Engineer: The target is a bacterial ferrous iron transporter FeoA-like domain-containing protein.

Target sequence: MVRTTVSLSELPEGSTATIRDIDSLSPTSQRLLDMGFVPGTSIRAVKKAPMGDPTTFEIRGYQVGLRRSESSLIDVEINPDDR

Starting minibinder: GLADNERELYLKGKDGREYSVIMEFLDDDVISHEIEDLDTDNPDGLFWVVRVLKEDGDIRTLHLTVFDGDDEYEYDITIDIKDPDRVLSVEAVN

Predicted starting complex, target first:
Amino acid sequence: MVRTTVSLSELPEGSTATIRDIDSLSPTSQRLLDMGFVPGTSIRAVKKAPMGDPTTFEIRGYQVGLRRSESSLIDVEINPDDR
Amino acid sequence: GLADNERELYLKGKDGREYSVIMEFLDDDVISHEIEDLDTDNPDGLFWVVRVLKEDGDIRTLHLTVFDGDDEYEYDITIDIKDPDRVLSVEAVN
């Protein structure tokens, strides 16, 4: 089974992925970590704004809206749903 | 343009900042999917979190937190999901 790691900023609308890493160098990253953006957590891209940014994600039962400058801090592994 | 199941809310922060939130109503769910700081030239660090605090029939109470750099604003939003043209109240918590 081959798994692909991409930036969360590149996750297509409707897709689900598993968080693998988060850049912890910024205050935003610390807030995201506190909200459960940690390795092993599932996240779904729910809706992209009409201009393609920001994107609304669903994680742990709540919604988080992130722009590319924030979502690019997070690496995710696309869930192996080849269907 | 807003879709038929979308509504735009205008929120005030401190020091004259204003935010626009677009909410989408899908059956029993509410999805917020865009916040814009109407007065910022620096989009980095602007993001939001929405949690459903309470469901009472068709009434939803949402807790919205807006993170804008070092600032944090919180709002409780009460809506009727059967009448998406109607937001019942928006109350700043902070």

Analyst: Every structure here, and every verdict on whether binding rises, falls or holds, is computed rather than measured.

Engineer: Give me a call on His33→Trp/Trp48→Thr in the binder: keep, cut, or indifferent? His33 grazes the target, while Trp48 rests on target Pro54 and Gly65 and pairs backbones with the latter.

Analyst: Cut; predicted binding worsens. No reliable bound arrangement emerges. Threonine may be too small to replace the indole's packing, though the added bulk at 33 could also matter.

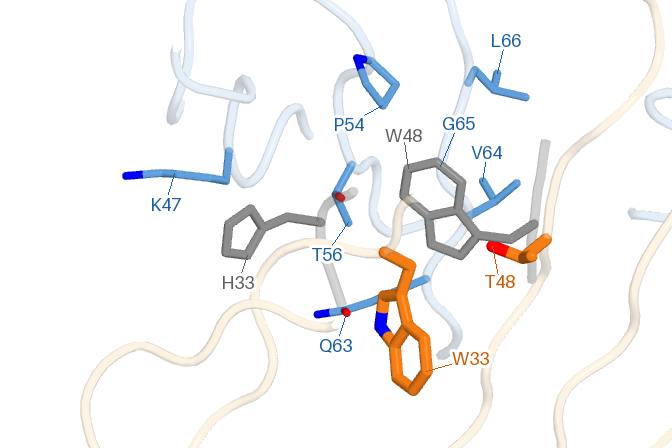
Trp48→Thr and His33→Trp near target Pro54, Thr56 and Gly65, with old side chains gray, new ones orange and target residues blue. Here and below, any dashes link polar atoms that lie close in one sampled model; the discussion ignores those that don't recur across predictions.

Engineer: Evaluate Trp48→Ser/Val50→His/Phe67→Trp against the running best. Trp48 covers target Pro54, Val50 pairs backbones with target Gln63, and Phe67 lies against target Arg31 and Met35.

Analyst: It probably underperforms by a wide margin, and the binder cannot be placed with confidence. Two more polar side chains on the pairing strand plausibly remove hydrophobic packing.

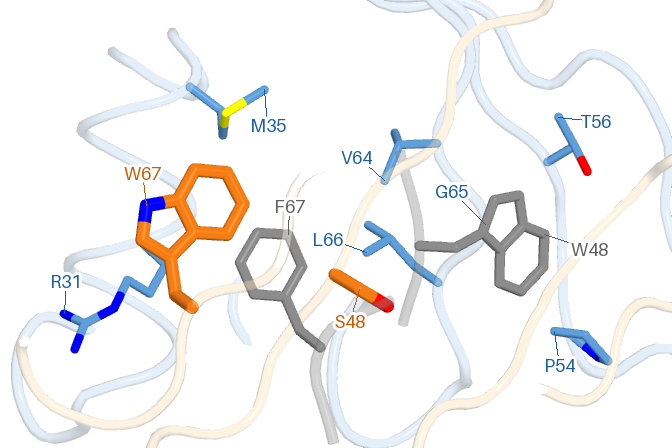
Trp48→Ser and Phe67→Trp near target Arg31, Met35, Pro54 and Gly65.

Engineer: Does the binder attach better after Glu36→Arg/Asp44→Glu/Val49→Arg? Glu36 skims target Arg67, Asp44 sits near the like-charged target Glu70, and Val49 nestles against target Met35, Tyr62 and Val64.

Analyst: No, it is predicted to attach less well, with no dependable pose. The likeliest problem is arginine's charge facing that hydrophobic patch.

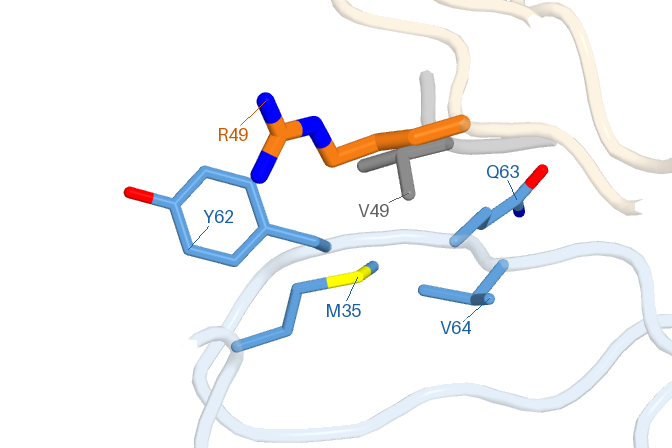
Val49→Arg beside target Met35, Tyr62 and Val64.

Engineer: True or false: Trp48→His/Phe67→Tyr would favor binding. The existing rings meet target Pro54 and Gly65, and target Arg31 and Met35, respectively.

Analyst: False; it is expected to disfavor binding strongly. There is no trustworthy complex to inspect. Both replacements are aromatic but more polar, which suggests that a ring alone is insufficient at one or both sites.

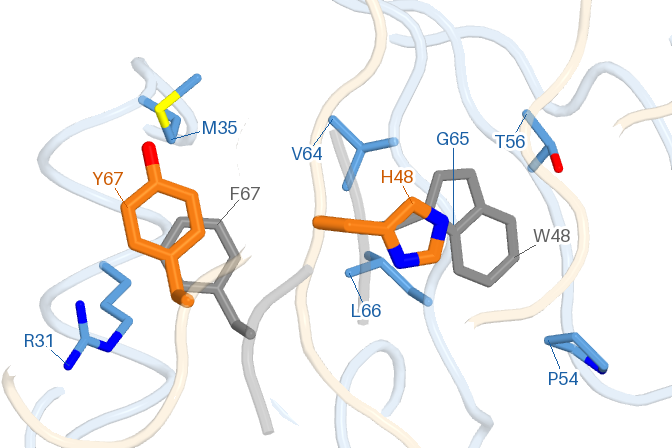
Trp48→His and Phe67→Tyr near target Arg31, Met35, Pro54 and Gly65.

Engineer: Keep, cut, or indifferent on Val30→Ser/Ser32→Glu/Gly45→Asn/Gly69→Val? The first two residues brush target Gln63; the glycine backbones hydrogen-bond to target Glu70 and Arg31, respectively.

Analyst: Cut; computed binding falls sharply, and the placement is uncertain. Glutamate may crowd position 32, or losing a glycine may strain a loop, but these effects cannot be separated.

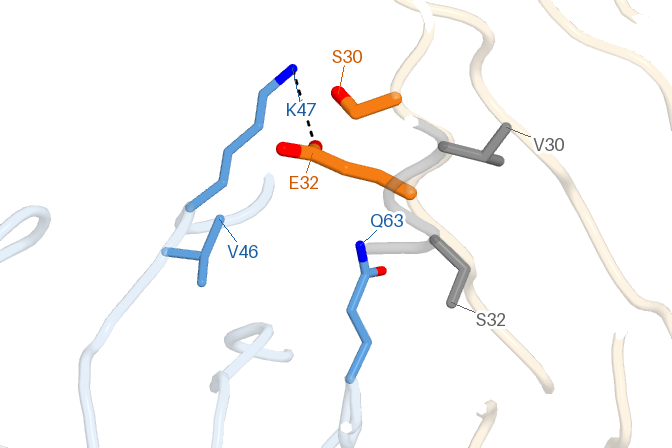
Ser32→Glu and Val30→Ser near target Val46, Lys47 and Gln63.

Engineer: How does Ile35→Phe/Glu36→Ile compare with the running best? Ile35 bonds through its backbone to target Arg67, which Glu36 only just reaches.

Analyst: It probably underperforms badly. No convincing pose results, and the old contacts do not explain why, since phenylalanine could in principle make the same backbone bond.

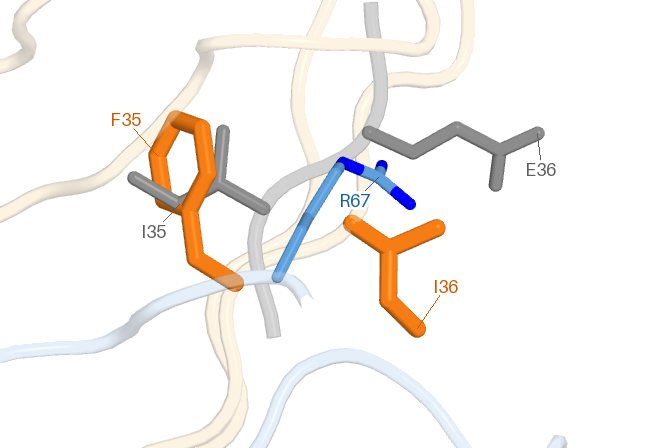
Ile35→Phe and Glu36→Ile beside target Arg67.

Engineer: Does Arg7→Ile/Ser32→Ala make it attach better? Arg7 has no lasting target contact, and Ser32 lightly touches target Thr56 and Gln63.

Analyst: Yes, predicted attachment improves, making this the running best. Ala32's backbone hydrogen-bonds to both those residues. Binder Ile31 gains packing on target Thr56, and binder Pro43 and Leu46 engage target Arg67, although binder Phe47 leaves target Met35. Alanine may let the strand settle closer, but position 7 could contribute indirectly.

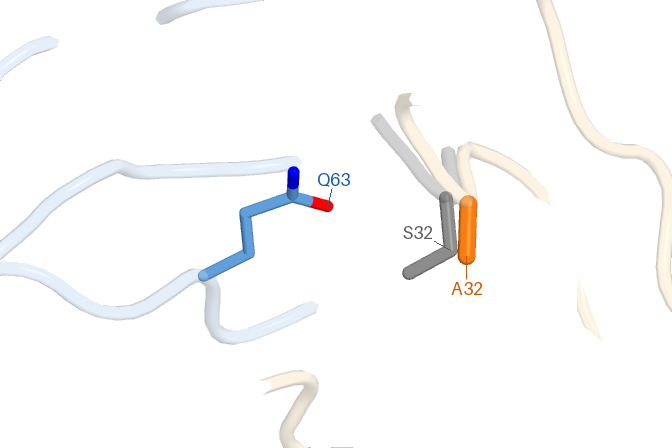
Ser32→Ala beside target Gln63.

Engineer: True or false: Glu18→Leu/Ile35→Leu/Pro43→Lys would favor binding. Glu18 makes no steady target contact; Ile35's backbone bonds to target Arg67, and Pro43 leans on it.

Analyst: True, by prediction, so all three carry forward. Leu18 stays out of contact, Leu35 keeps the bond, and Lys43 lies against target Arg67 despite their like charges. These contacts leave the gain unexplained.

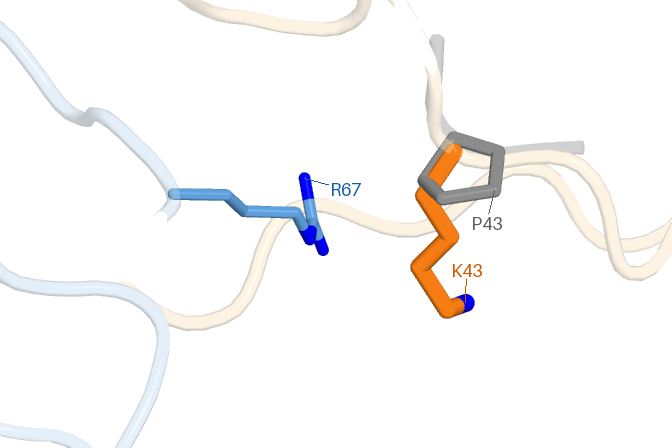
Pro43→Lys beside target Arg67.

Engineer: Give me a call on Val49→Asp/Val50→Thr. Val49 occupies the target's Met35, Tyr62 and Val64 patch, while Val50 packs and pairs backbones with target Gln63.

Analyst: Cut; modelled binding worsens. Asp49 stays on the patch, probably at the cost of stripping water from its charge. Thr50 keeps the backbone bond without the packing, and binder Val30 and Ala32 lose their bonds to target Gln63.

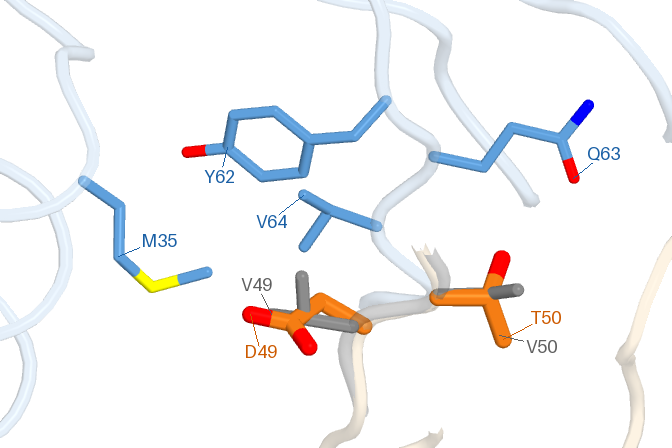
Val49→Asp and Val50→Thr near target Met35, Tyr62, Gln63 and Val64.

Engineer: Evaluate Gly13→Ser/Ile31→Val/His33→Ser/Val50→Ile. Gly13 has no stable target contact; Ile31 meets target Val46 and Thr56, His33 target Lys47, and Val50 target Gln63.

Analyst: It probably outperforms the running best, and replaces it. Val31 and Ile50 preserve their predecessors' contacts, Ser33 only skims the target, and Ser13 has no steady partner there. Valine and isoleucine both suit strands, so the exchanges may refine the fit, though no single change can take credit.

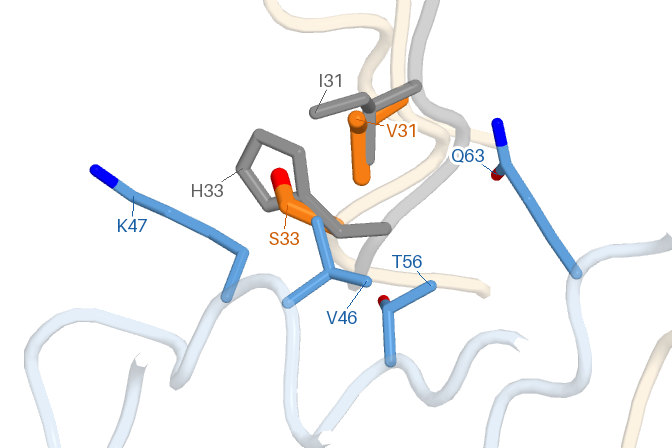
Ile31→Val and His33→Ser near target Val46, Lys47 and Thr56.

Engineer: Is attachment better after Val30→Leu/Val31→Ile/Lys43→Asp/Trp48→Phe? Val30 bonds to target Gln63, Val31 touches target Val46 and Thr56, Lys43 meets target Arg67, and Trp48 covers target Pro54 and Gly65.

Analyst: No, it is predicted to be far weaker, with no reliable pose. Isoleucine at 31 is tolerated in earlier designs, whereas every round replacing Trp48 loses ground, so the smaller ring is a reasonable suspect.

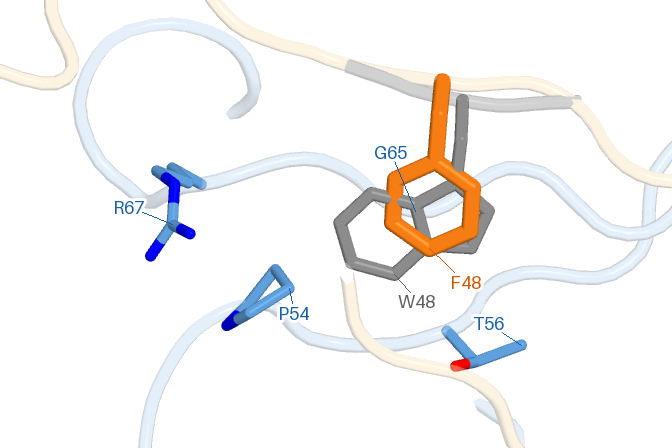
Trp48→Phe near target Pro54, Thr56, Gly65 and Arg67.

Engineer: True or false: Glu34→Leu/Val49→Lys/Glu72→Asp would favor binding. Glu34 rests on target Ala49, binder Val49 sits on the hydrophobic patch, and Glu72 grazes target Arg31.

Analyst: False; computed binding drops steeply, and the binder's position is unresolved. Lysine joins arginine and aspartate in suggesting that the patch rejects either charge.

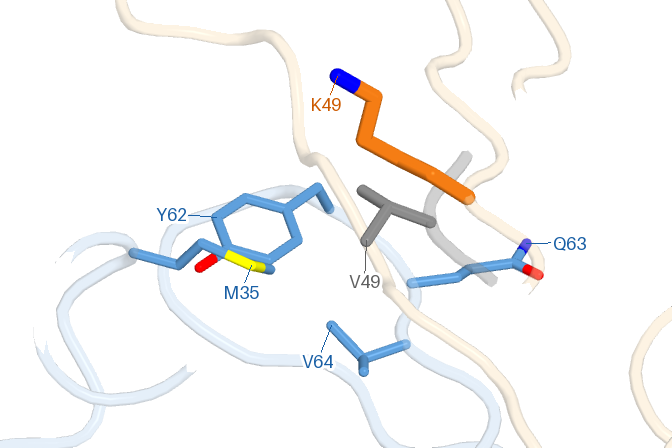
Val49→Lys laid onto the earlier design's pose, near target Met35, Tyr62 and Val64.

Engineer: Keep, cut, or indifferent on Glu24→Ser/Ala32→Tyr/Glu34→Met/Gly69→Ile? Glu24 forms a salt bridge with target Lys47, and Glu34 touches target Ala49. Ala32's backbone bonds to target Thr56 and Gln63, and Gly69's to target Arg31.

Analyst: Cut; predicted binding worsens. Tyr32 reaches target Lys47 and Ala49, Met34 meets target Pro54, and Ile69 retains its bond. However, the salt bridge and both bonds from position 32 vanish, which probably outweighs the new packing.

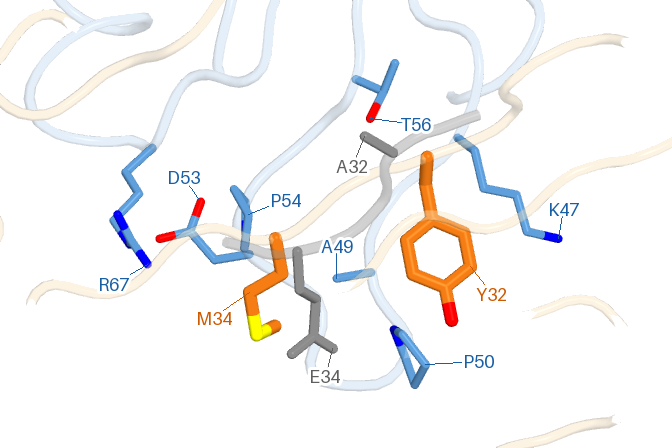
Ala32→Tyr and Glu34→Met near target Lys47, Ala49, Pro54 and Thr56.

Engineer: Evaluate Ser33→Thr/Gly45→Pro. Ser33 brushes target Lys47, Ala49, Pro54 and Thr56; Gly45 now only skims target Thr28 and Glu70.

Analyst: It probably matches the running best, which stays. Thr33 packs against target Lys47 and Pro45 remains marginal, while binder Lys43 and Ile50 lose their packing on target Arg67 and Gln63. Small gains and losses may cancel.

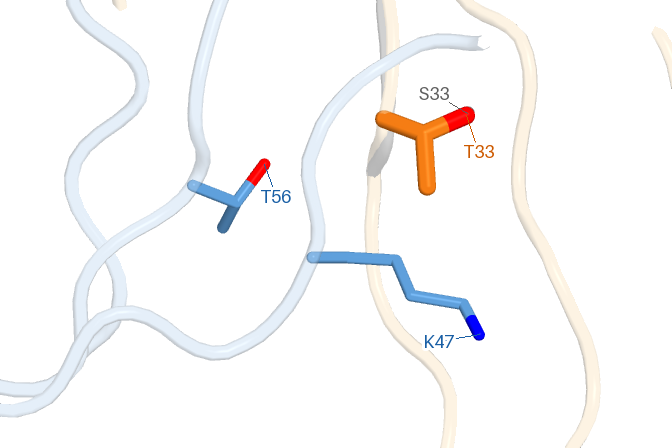
Ser33→Thr beside target Lys47 and Thr56.

Engineer: Does it attach better with Leu35→Glu/Lys43→Asp/Ile50→Gln/Glu72→Asp? Leu35 and Lys43 contact target Arg67, Ile50 packs and pairs with target Gln63, and Glu72 hardly reaches target Arg31.

Analyst: No, modelled attachment is much poorer. Glu35 adds a salt bridge to target Arg67, and Gln50 trades packing for a hydrogen bond to target Gln63. Asp43 disengages, and binder Ala32 loses its bond to target Gln63. The new polar contacts may not repay the loss of two hydrophobic strand residues.

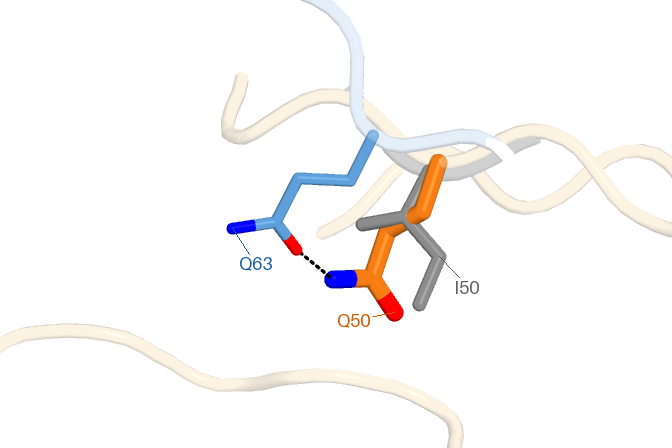
Ile50→Gln beside target Gln63.

Engineer: True or false: Gly45→Leu/Leu46→Pro/Gly69→Pro would favor binding. Gly45 grazes target Thr28 and Glu70; the backbones of Leu46 and Gly69 bond to target Arg67 and Arg31, respectively.

Analyst: False; it is predicted to disfavor binding heavily. Leu45 takes over from binder Lys43 against target Arg67, and Pro69 keeps its bond, but Pro46 does not. Proline lacks an amide hydrogen and restricts the backbone, so it may distort the start of the pairing strand.

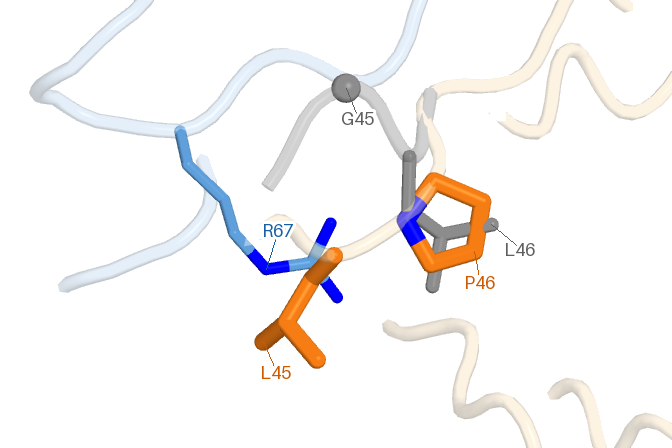
Gly45→Leu and Leu46→Pro near target Arg67, with the old binder laid onto the new pose.

Engineer: Your call on Val31→Asn/Phe47→Ile? Val31 sits against target Val46 and Thr56, and Phe47 spans target Thr28, Arg31 and Leu66.

Analyst: Cut; expected binding declines. Asn31 makes only glancing contacts. Ile47 touches target Leu66 and Glu70 but misses the helix carrying Thr28 and Arg31, and binder Ala32 and Leu46 each lose a backbone bond. Poorer packing at either changed site could be responsible.

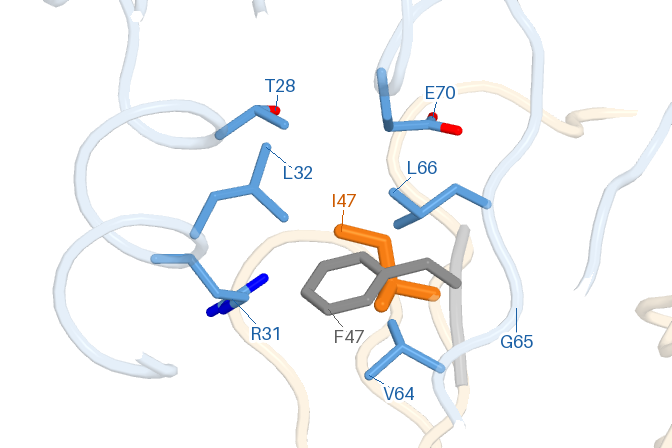
Phe47→Ile near target Thr28, Arg31, Leu66 and Glu70.

Engineer: Evaluate Phe47→Ser/Trp48→Met/Phe67→Ile. Both phenylalanines contact target Arg31, and Trp48 lies over target Pro54 and Gly65.

Analyst: It probably falls far below the running best, and no credible complex emerges. Removing three aromatic side chains likely strips away much of the packing surface.

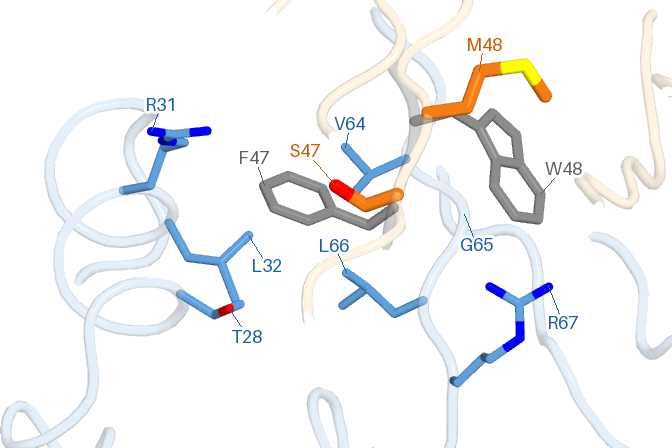
Phe47→Ser and Trp48→Met laid onto the earlier design's pose, near target Thr28, Arg31, Gly65 and Leu66.

Engineer: Which design is best overall?

Analyst: The one combining Arg7→Ile/Ser32→Ala, Glu18→Leu/Ile35→Leu/Pro43→Lys and Gly13→Ser/Ile31→Val/His33→Ser/Val50→Ile. It is predicted to bind far better than the start, with a confidently modelled interface.

Final sequence: GLADNEIELYLKSKDGRLYSVIMEFLDDDVVASELEDLDTDNKDGLFWVIRVLKEDGDIRTLHLTVFDGDDEYEYDITIDIKDPDRVLSVEAVN

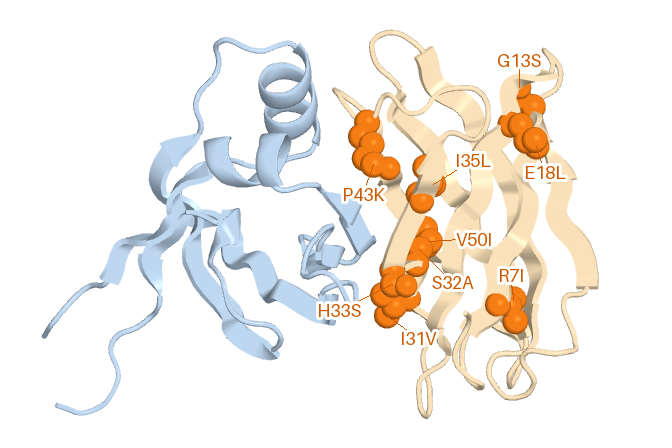
The whole final complex, with the target pale blue, the binder pale orange and side chains that differ from the start as orange spheres.

Engineer: What does this target want from a binder?

Analyst: The predictions favor a hydrophobic strand whose positions 48 and 50 pair backbones with target Gly65 and Gln63. It carries phenylalanine at 47 to reach the target helix, tryptophan at 48 over target Pro54, valine at 49 on the hydrophobic patch, and isoleucine or valine at 50.

Alongside it, they favor a branched hydrophobic residue at 31 and a small one at 32, whose backbone can reach target Thr56 and Gln63. The best design also keeps binder Glu24 bridging to target Lys47, binder Leu35 and Leu46 bonding to target Arg67, and binder Phe67 and Gly69 against target Arg31.

They argue against charge at 49, polar residues at 50, bulk at 32, proline at 46 and replacing the interface aromatics. Every round combines several changes, so each of these preferences remains an inference.